# Mutating a minibinder against a transthyretin-like protein

The target was a transthyretin-like family protein from Strongyloidea.

Target sequence: MQAFIFLLFASSCHCVMNFGRLQSAGVKGLVYCKGKPAKGVSVKLYEKEVMFDRLMDKGKTDKYGAFKLWGRAREWSDIEPVLYIYNKCGRRFARKVTIDIPSTYITHFGQKVKFYDVRKVELSKS

Starting minibinder: QEEEEVSEEDLAFMERLDELTERRRRRRRELGLPVYPPGPEPPSPEEAEAYIAKYGPEKLALYMAQLAIAMAEAAQ

A model of the two together, with the target as the first chain:
């Protein structure tokens, strides 16, 4: 009786938990412009979707050019996280640098968030 | 790693979509609803309006059809 009841509750819990999986991704790095740390640069972490990307986290670089972002999204399949860096770095018009985050840095419920380190991103090298 | 030029119009469009996403999540949190609902989400009326203004109604219709297929597959 009790074991059968526990099996029913366990099965019900698994069915409810199949409404897509909550996933996380993290990214960090340093942004430079013309060899100097770039403060105040807009950085955004997105999950890619068919027609437009969905925001996971955003921020601006500090006085050392540093940033660290992480966010969540819930999808049936693995998310496709991407980092966008928006900057002018002395140019007339803004540019968007796109960095895909490897799927090995996607973490699921109960896992510690991993931060993909993009290291130093120099905006004047394009 | 890729790099491309971004117009002021494109930046404003992306920031508007970001604001709408954050507003939706904040509202859901205030109401005690799941902040991250399961499966693909249809665009809100405000997101659809912004998309039509930038890309036209035909592109939104194509997106909605693709979304409907994805939602049907997720329900199986």
């Amino acid at each position: 009786m009790q074991a059968f009841i526990f099996l029913l509750f366990a099965s019900s819990c698994h069915c409810v938990m199949n409404f897509g999986r909550l996933q996380s991704a993290g990214v960090k790095g340093l942004v430079y412009c013309k060899g100097k740390p770039a403060k105040g640069v807009s950085v955004k972490l997105y999950e890619k979707e068919v027609m437009f990307d969905r925001l996971m986290d955003k921020g601006k670089t500090d006085k050392y050019g540093a940033f660290k972002l992480w966010g969540r999204a819930r999808e049936w399949s693995d998310i496709e996280p991407v980092l966008y860096i928006y900057n002018k770095c002395g140019r007339r018009f803004a540019r968007k640098v796109t960095i895909d985050i490897p799927s090995t840095y996607i973490t699921h419920f109960g896992q510690k968030v991993k931060f993909y380190d993009v290291r130093k991103v120099e905006l004047s090298k394009s | 790693q890729e790099e491309e030029e971004v117009s002021e119009e494109d930046l404003a469009f992306m920031e508007r979509l970001d604001e709408l996403t954050e507003r939706r999540r904040r509202r859901r949190r205030e109401l005690g609803l799941p902040v991250y609902p399961p499966g693909p989400e249809p665009p809100s009326p405000e997101e659809a309006e912004a998309y039509i203004a930038k890309y036209g109604p035909e592109k939104l219709a194509l997106y909605m059809a693709q979304l409907a297929i994805a939602m049907a597959e997720a329900a199986q």

Every structure and binding outcome described here was predicted by computation, not measured.

## 1. Val6Leu + Arg25His + Pro40Ala + Tyr63Val

Predicted binding after Val6Leu + Arg25His + Pro40Ala + Tyr63Val was weaker than for the starting design, which remained the lead. Leu6 reached the target's Tyr86, while binder Leu11 lost that contact. The shorter His25 lacked arginine's hydrogen bond to the target's Leu55 backbone. Ala40 made no lasting contact, and Val63 met target Val50 and Met51. No single mutation could be blamed.

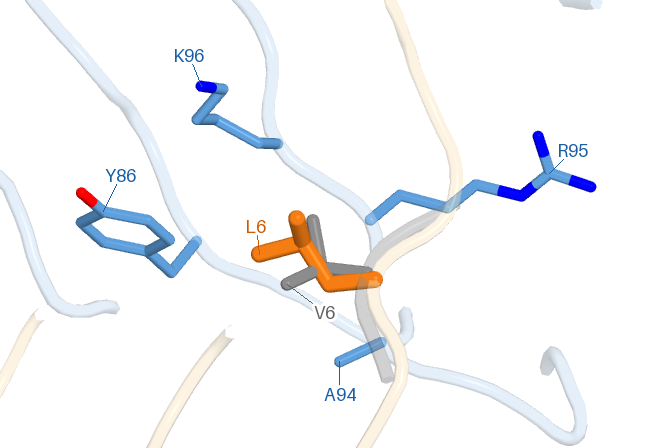
Val6Leu near target Tyr86, Ala94, Arg95 and Lys96, with the old side chain gray, the new one orange and target residues blue. Dashes in these pictures mark polar contacts in a single prediction; the description keeps to bonds found in a majority of the models.

## 2. Glu4Trp + Pro40Phe

The Glu4Trp + Pro40Phe variant's predicted grip was far looser than before. Glu4, in the binder's strand, had formed a backbone hydrogen bond and a salt bridge with target Lys96, while loop residue Pro40 had only grazed the target. Losing that charge pair may have mattered, but the variant could not be placed reliably enough to tell.

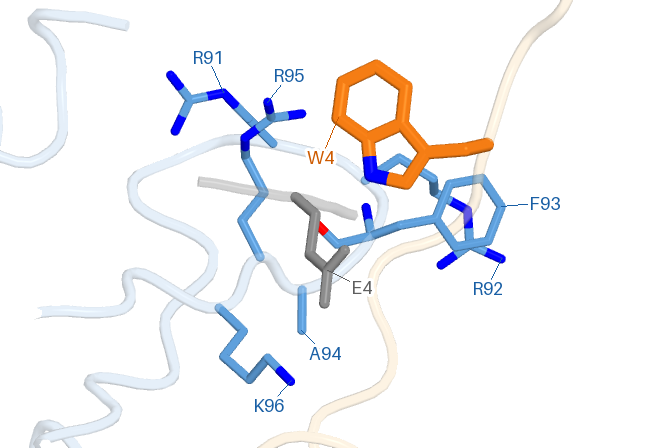
Glu4Trp near target Phe93, Arg95 and Lys96, with the variant laid onto the earlier design's pose.

## 3. Glu3Val + Glu47Asp

Honestly, the Glu3Val + Glu47Asp mutant looked like a step backward in the model. Val3 still lay against target Arg95 and Val97 but could not form a salt bridge with the arginine. Asp47, one carbon shorter than glutamate, lost the bridge to target Arg54, suggesting that reach mattered as well as charge.

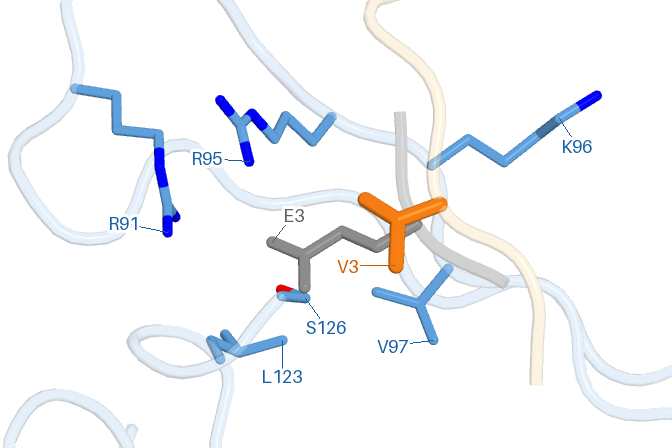
Glu3Val near target Arg95, Lys96 and Val97.

## 4. Lys59Phe

Computed binding after Lys59Phe was weaker. The lysine, in the third helix, had only brushed target Met51, whereas phenylalanine rested against Met51 and Phe52. However, the binder shifted, separating its Leu17 from target Phe52 and loosening Asp18 against target Tyr46. The new hydrophobic contact apparently cost more than it offered.

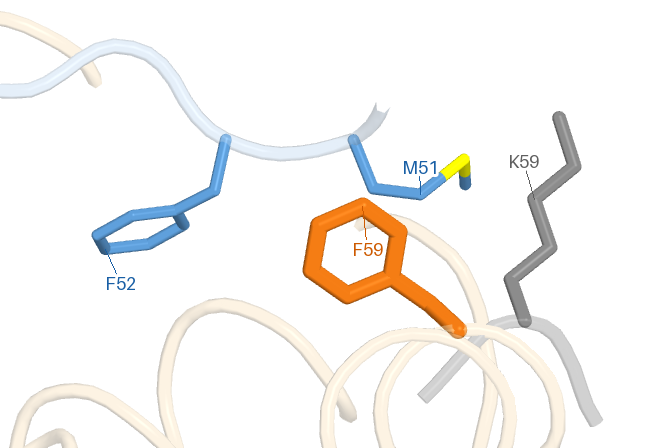
Lys59Phe near target Met51 and Phe52, with the old binder laid onto the new pose.

## 5. Leu60Phe + Tyr63Trp

The Leu60Phe + Tyr63Trp variant's modelled grip was tighter, and it became the current lead. Trp63 covered target Met51, as tyrosine had, and position 60 had no persistent contact before or after. Binder Glu47 newly touched target Phe52. The larger rings may have settled the helices around this hydrophobic loop, though the contacts gave little explanation.

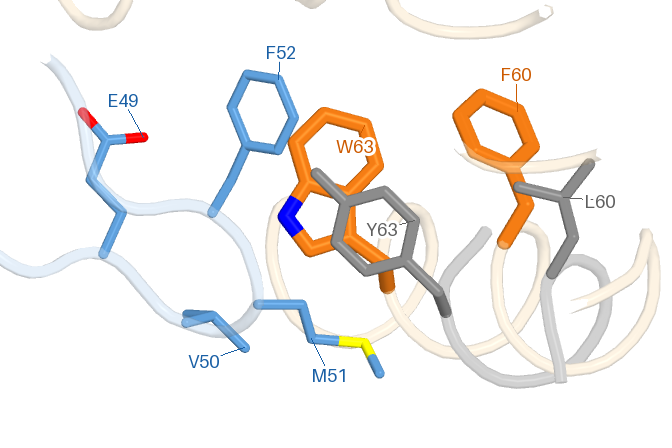
Leu60Phe + Tyr63Trp near target Val50, Met51 and Phe52.

## 6. Asp10Glu + Glu15Asp + Pro37Gly + Trp63Ala

The Asp10Glu + Glu15Asp + Pro37Gly + Trp63Ala mutant looked like a predicted improvement and took over as lead. In the first helix, the longer Glu10 and shorter Asp15 gained salt bridges with target Lys96 and Lys44, respectively, although binder Glu22 lost its bridge to target Lys58. Gly37 added a backbone hydrogen bond to target Arg74, which proline, lacking an amide hydrogen, could not have donated. Even the small Ala63 still touched target Met51. The credit belonged to the set.

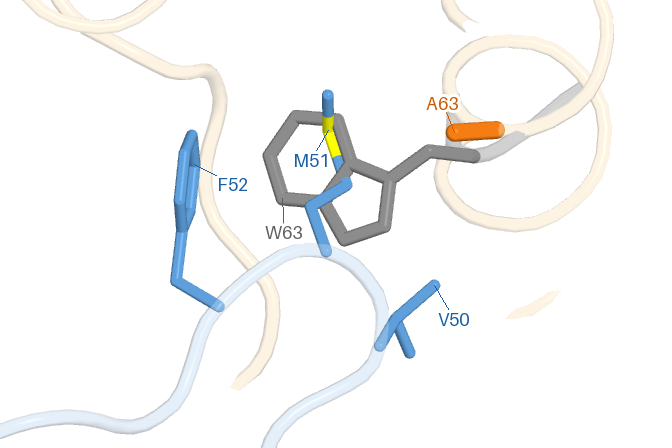
Trp63Ala near target Val50, Met51 and Phe52.

## 7. Tyr36Phe + Ala63Pro

Binding after Tyr36Phe + Ala63Pro was predicted to be much weaker. Phe36 kept the loop's contacts with target Leu22 and Arg72 and added Ala73. Pro63 lost hold of target Met51, the binder moved, and its Thr21 no longer hydrogen-bonded to target Arg54. Proline may have distorted the third helix, though neither mutation was tested alone.

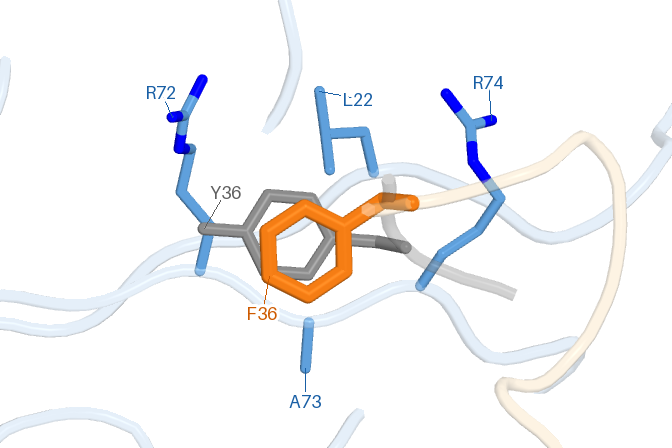
Tyr36Phe near target Leu22, Arg72, Ala73 and Arg74.

## 8. Leu17Met

The Leu17Met variant's computed grip was tighter than before, making it the current lead. Both side chains leaned on target Phe52. With methionine, binder Thr21 settled against target Arg54 and Glu22 regained its bridge to target Lys58, while binder Pro43 and Tyr51 left Phe52. The flexible, unbranched chain probably let the first helix sit better.

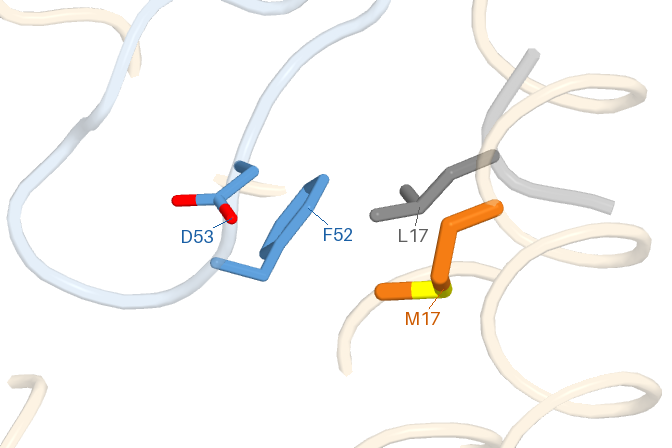
Leu17Met near target Phe52 and Asp53.

## 9. Glu4Leu + Arg25Tyr

Honestly, the Glu4Leu + Arg25Tyr mutant looked like a large predicted setback. Leu4 preserved the backbone hydrogen bond to target Lys96 but gave up the salt bridge and side-chain packing. Tyr25 traded the target's Leu55 backbone for Arg54, which binder Thr21 no longer held. New contacts elsewhere, including a bridge from binder Glu8 to target Lys88, did not appear to compensate.

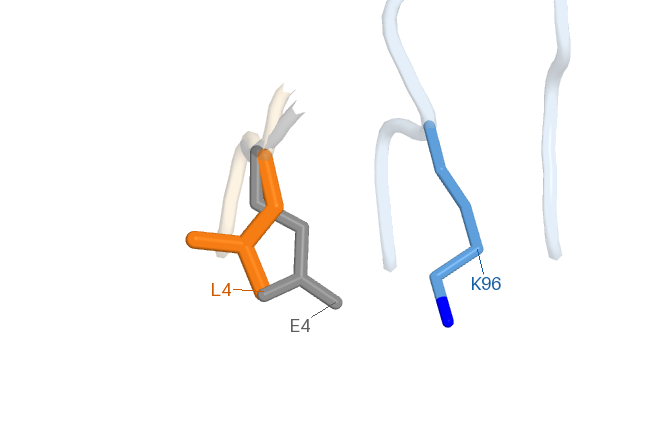
Glu4Leu near target Lys96.

## 10. Glu41Ile

Modelled binding after Glu41Ile was far weaker. This loop glutamate had no regular partner, and isoleucine merely skimmed target Arg54. Binder Thr21 lost its packing against Arg54, and Pro34 left target Phe19. An acid may have suited the positively charged surroundings, but the contacts did not explain so large a drop.

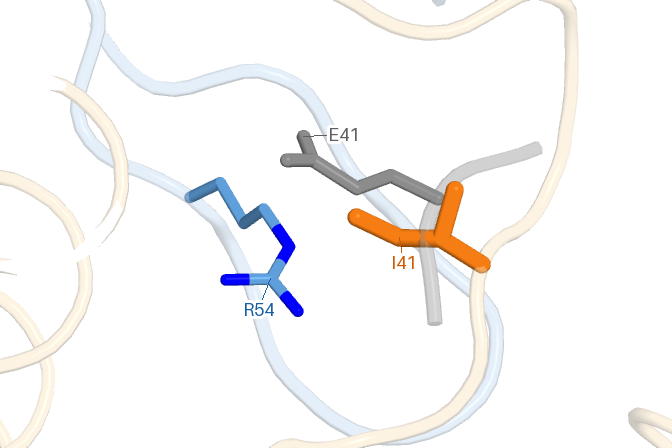
Glu41Ile near target Arg54.

## 11. Gln1Tyr + Ala63Phe

The Gln1Tyr + Ala63Phe variant's expected grip was much looser. Tyr1 lay on target Val97 and Ile99, as glutamine had, and Phe63 touched target Val50 as well as Met51. Binder Met64 lost target Met51, and Pro34 lost target Phe19. Bulk alone was a poor explanation, since earlier leads had carried tyrosine and tryptophan at position 63.

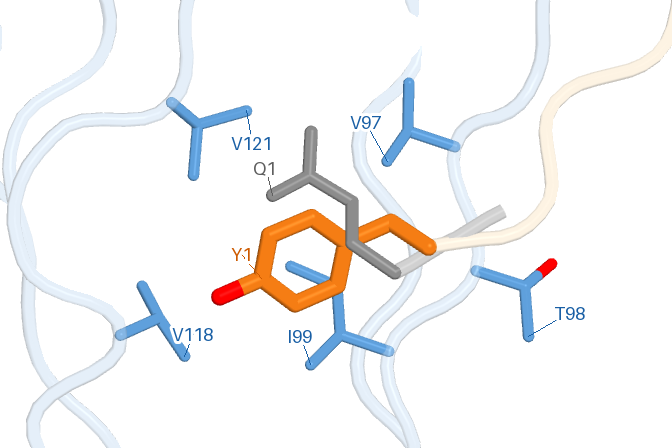
Gln1Tyr near target Val97, Thr98 and Ile99.

## 12. Glu73Gln

In the model, the Glu73Gln mutant looked like a wash, and the lead stayed unchanged. Neither side chain at this third-helix position engaged the target consistently, which probably explained why removing the charge mattered so little.

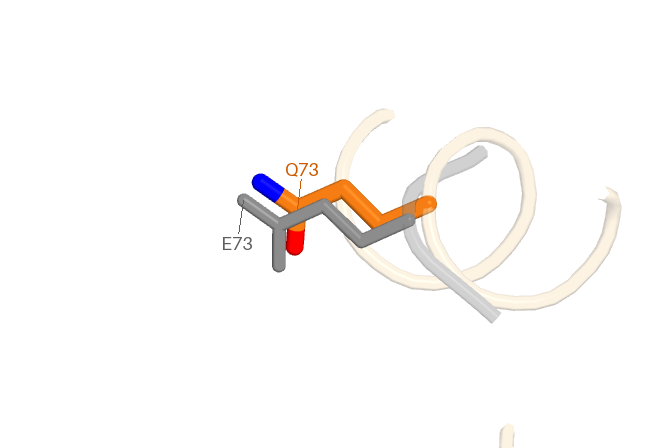
Glu73Gln, with no target residue close enough to be drawn.

## 13. Thr21Val

Predicted binding after Thr21Val was weaker. Valine matches threonine's shape but lacks its hydroxyl, so it lost the hydrogen bond to target Arg54 and touched Phe52 instead. Salt bridges from binder Glu22 to target Lys58 and from Glu47 to Arg54 also vanished. The hydroxyl seemed to help organize this polar patch.

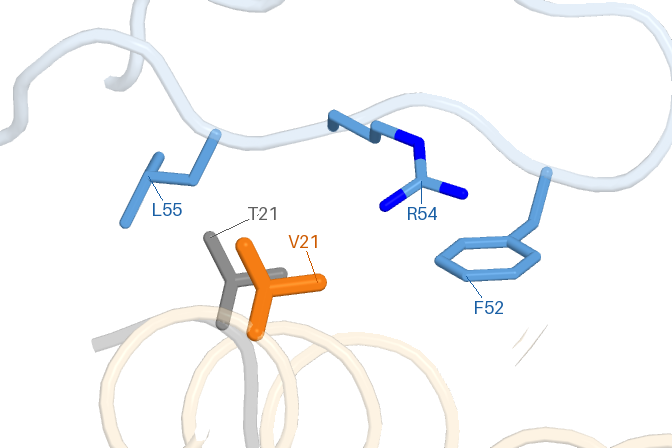
Thr21Val near target Phe52, Arg54 and Leu55.

## 14. Tyr51Met

The Tyr51Met variant's computed grip was far looser than before. The binder's tyrosine had rested on the target's Met51; its replacement kept that contact and added Phe52, while binder Pro34 lost target Phe19. The rigid ring may have braced the second helix, although the contacts left the cause unclear.

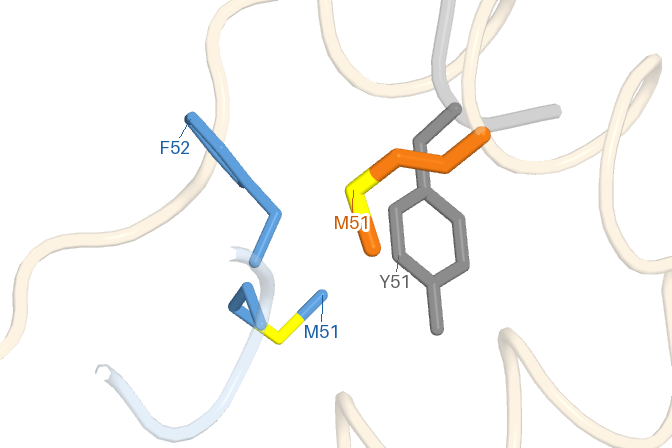
Binder Tyr51Met near target Met51 and Phe52.

## 15. Glu22Arg + Leu33Val

The Glu22Arg + Leu33Val mutant looked like a major step backward in the prediction. Glu22 had lain against target Leu55 and paired with Lys58, and arginine did neither. Position 33 had no stable target contact in either form. Repulsion from the lysine was a plausible cause, though the charge reversal was not tested alone.

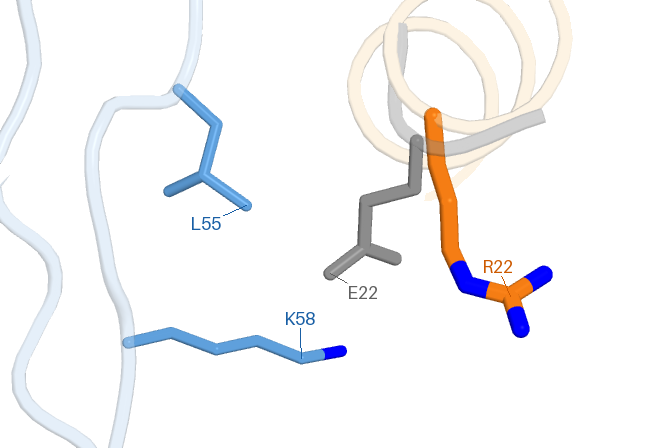
Glu22Arg near target Leu55 and Lys58.

## 16. Ala74Leu

Binding after Ala74Leu was expected to be much weaker. Both residues, near the end of the third helix, touched target Trp76, but with leucine the binder's Pro34 and Pro38 both came away from target Phe19. The extra bulk probably disturbed how the loop sat.

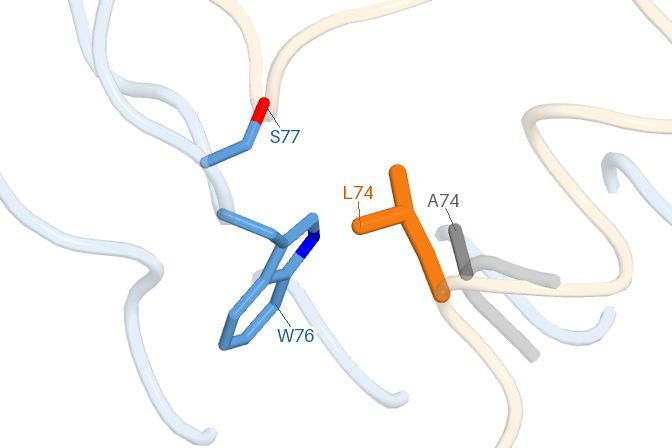
Ala74Leu near target Trp76 and Ser77.

## The final design

The best design was variant 8, which differed from the start by Asp10Glu + Glu15Asp + Leu17Met + Pro37Gly + Leu60Phe + Tyr63Ala. Its predicted binding was far stronger, and its interface was modelled with confidence.

Final sequence: QEEEEVSEEELAFMDRMDELTERRRRRRRELGLPVYGPGPEPPSPEEAEAYIAKYGPEKFALAMAQLAIAMAEAAQ

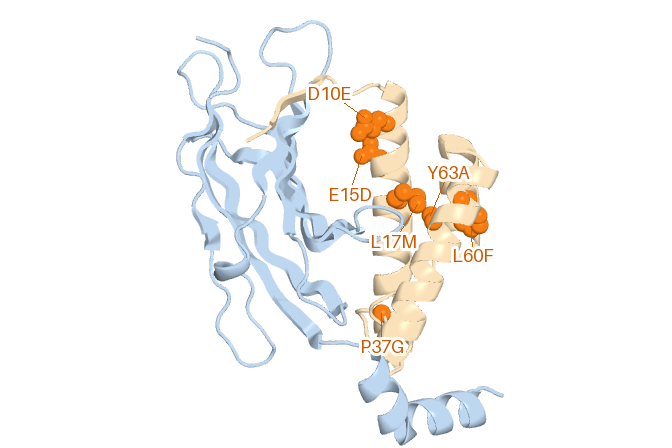
The final complex, with the target pale blue, the binder pale orange and side chains that differ from the start as orange spheres.

## What this target wanted

The predictions favored acids of the right length facing the target's basic residues: binder Glu3 with Arg95, Glu4 and Glu10 with Lys96, Asp15 and Asp18 with Lys44, Glu22 with Lys58, and Glu47 with Arg54. Backbone hydrogen bonds from binder positions 2, 4 and 6 fastened the N-terminal strand to the target. Thr21 supplied a hydroxyl for target Arg54, and Arg25 reached the target's Leu55 backbone.

On hydrophobic surfaces, the models favored flexible Met17 against target Phe52 and small Ala74 against target Trp76. Binder Tyr51, Phe60, Ala63 and Met64 surrounded target Met51, while Leu11 and Met14 covered the target's tyrosines.

The predictions argued against removing or reversing interface charges, putting proline in the third helix, and adding hydrophobic side chains at positions 41 and 59, or a larger one at 74, simply to gain contact. They also favored keeping the binder's Pro34 loop on target Phe19, a contact missing from several of the poorest variants.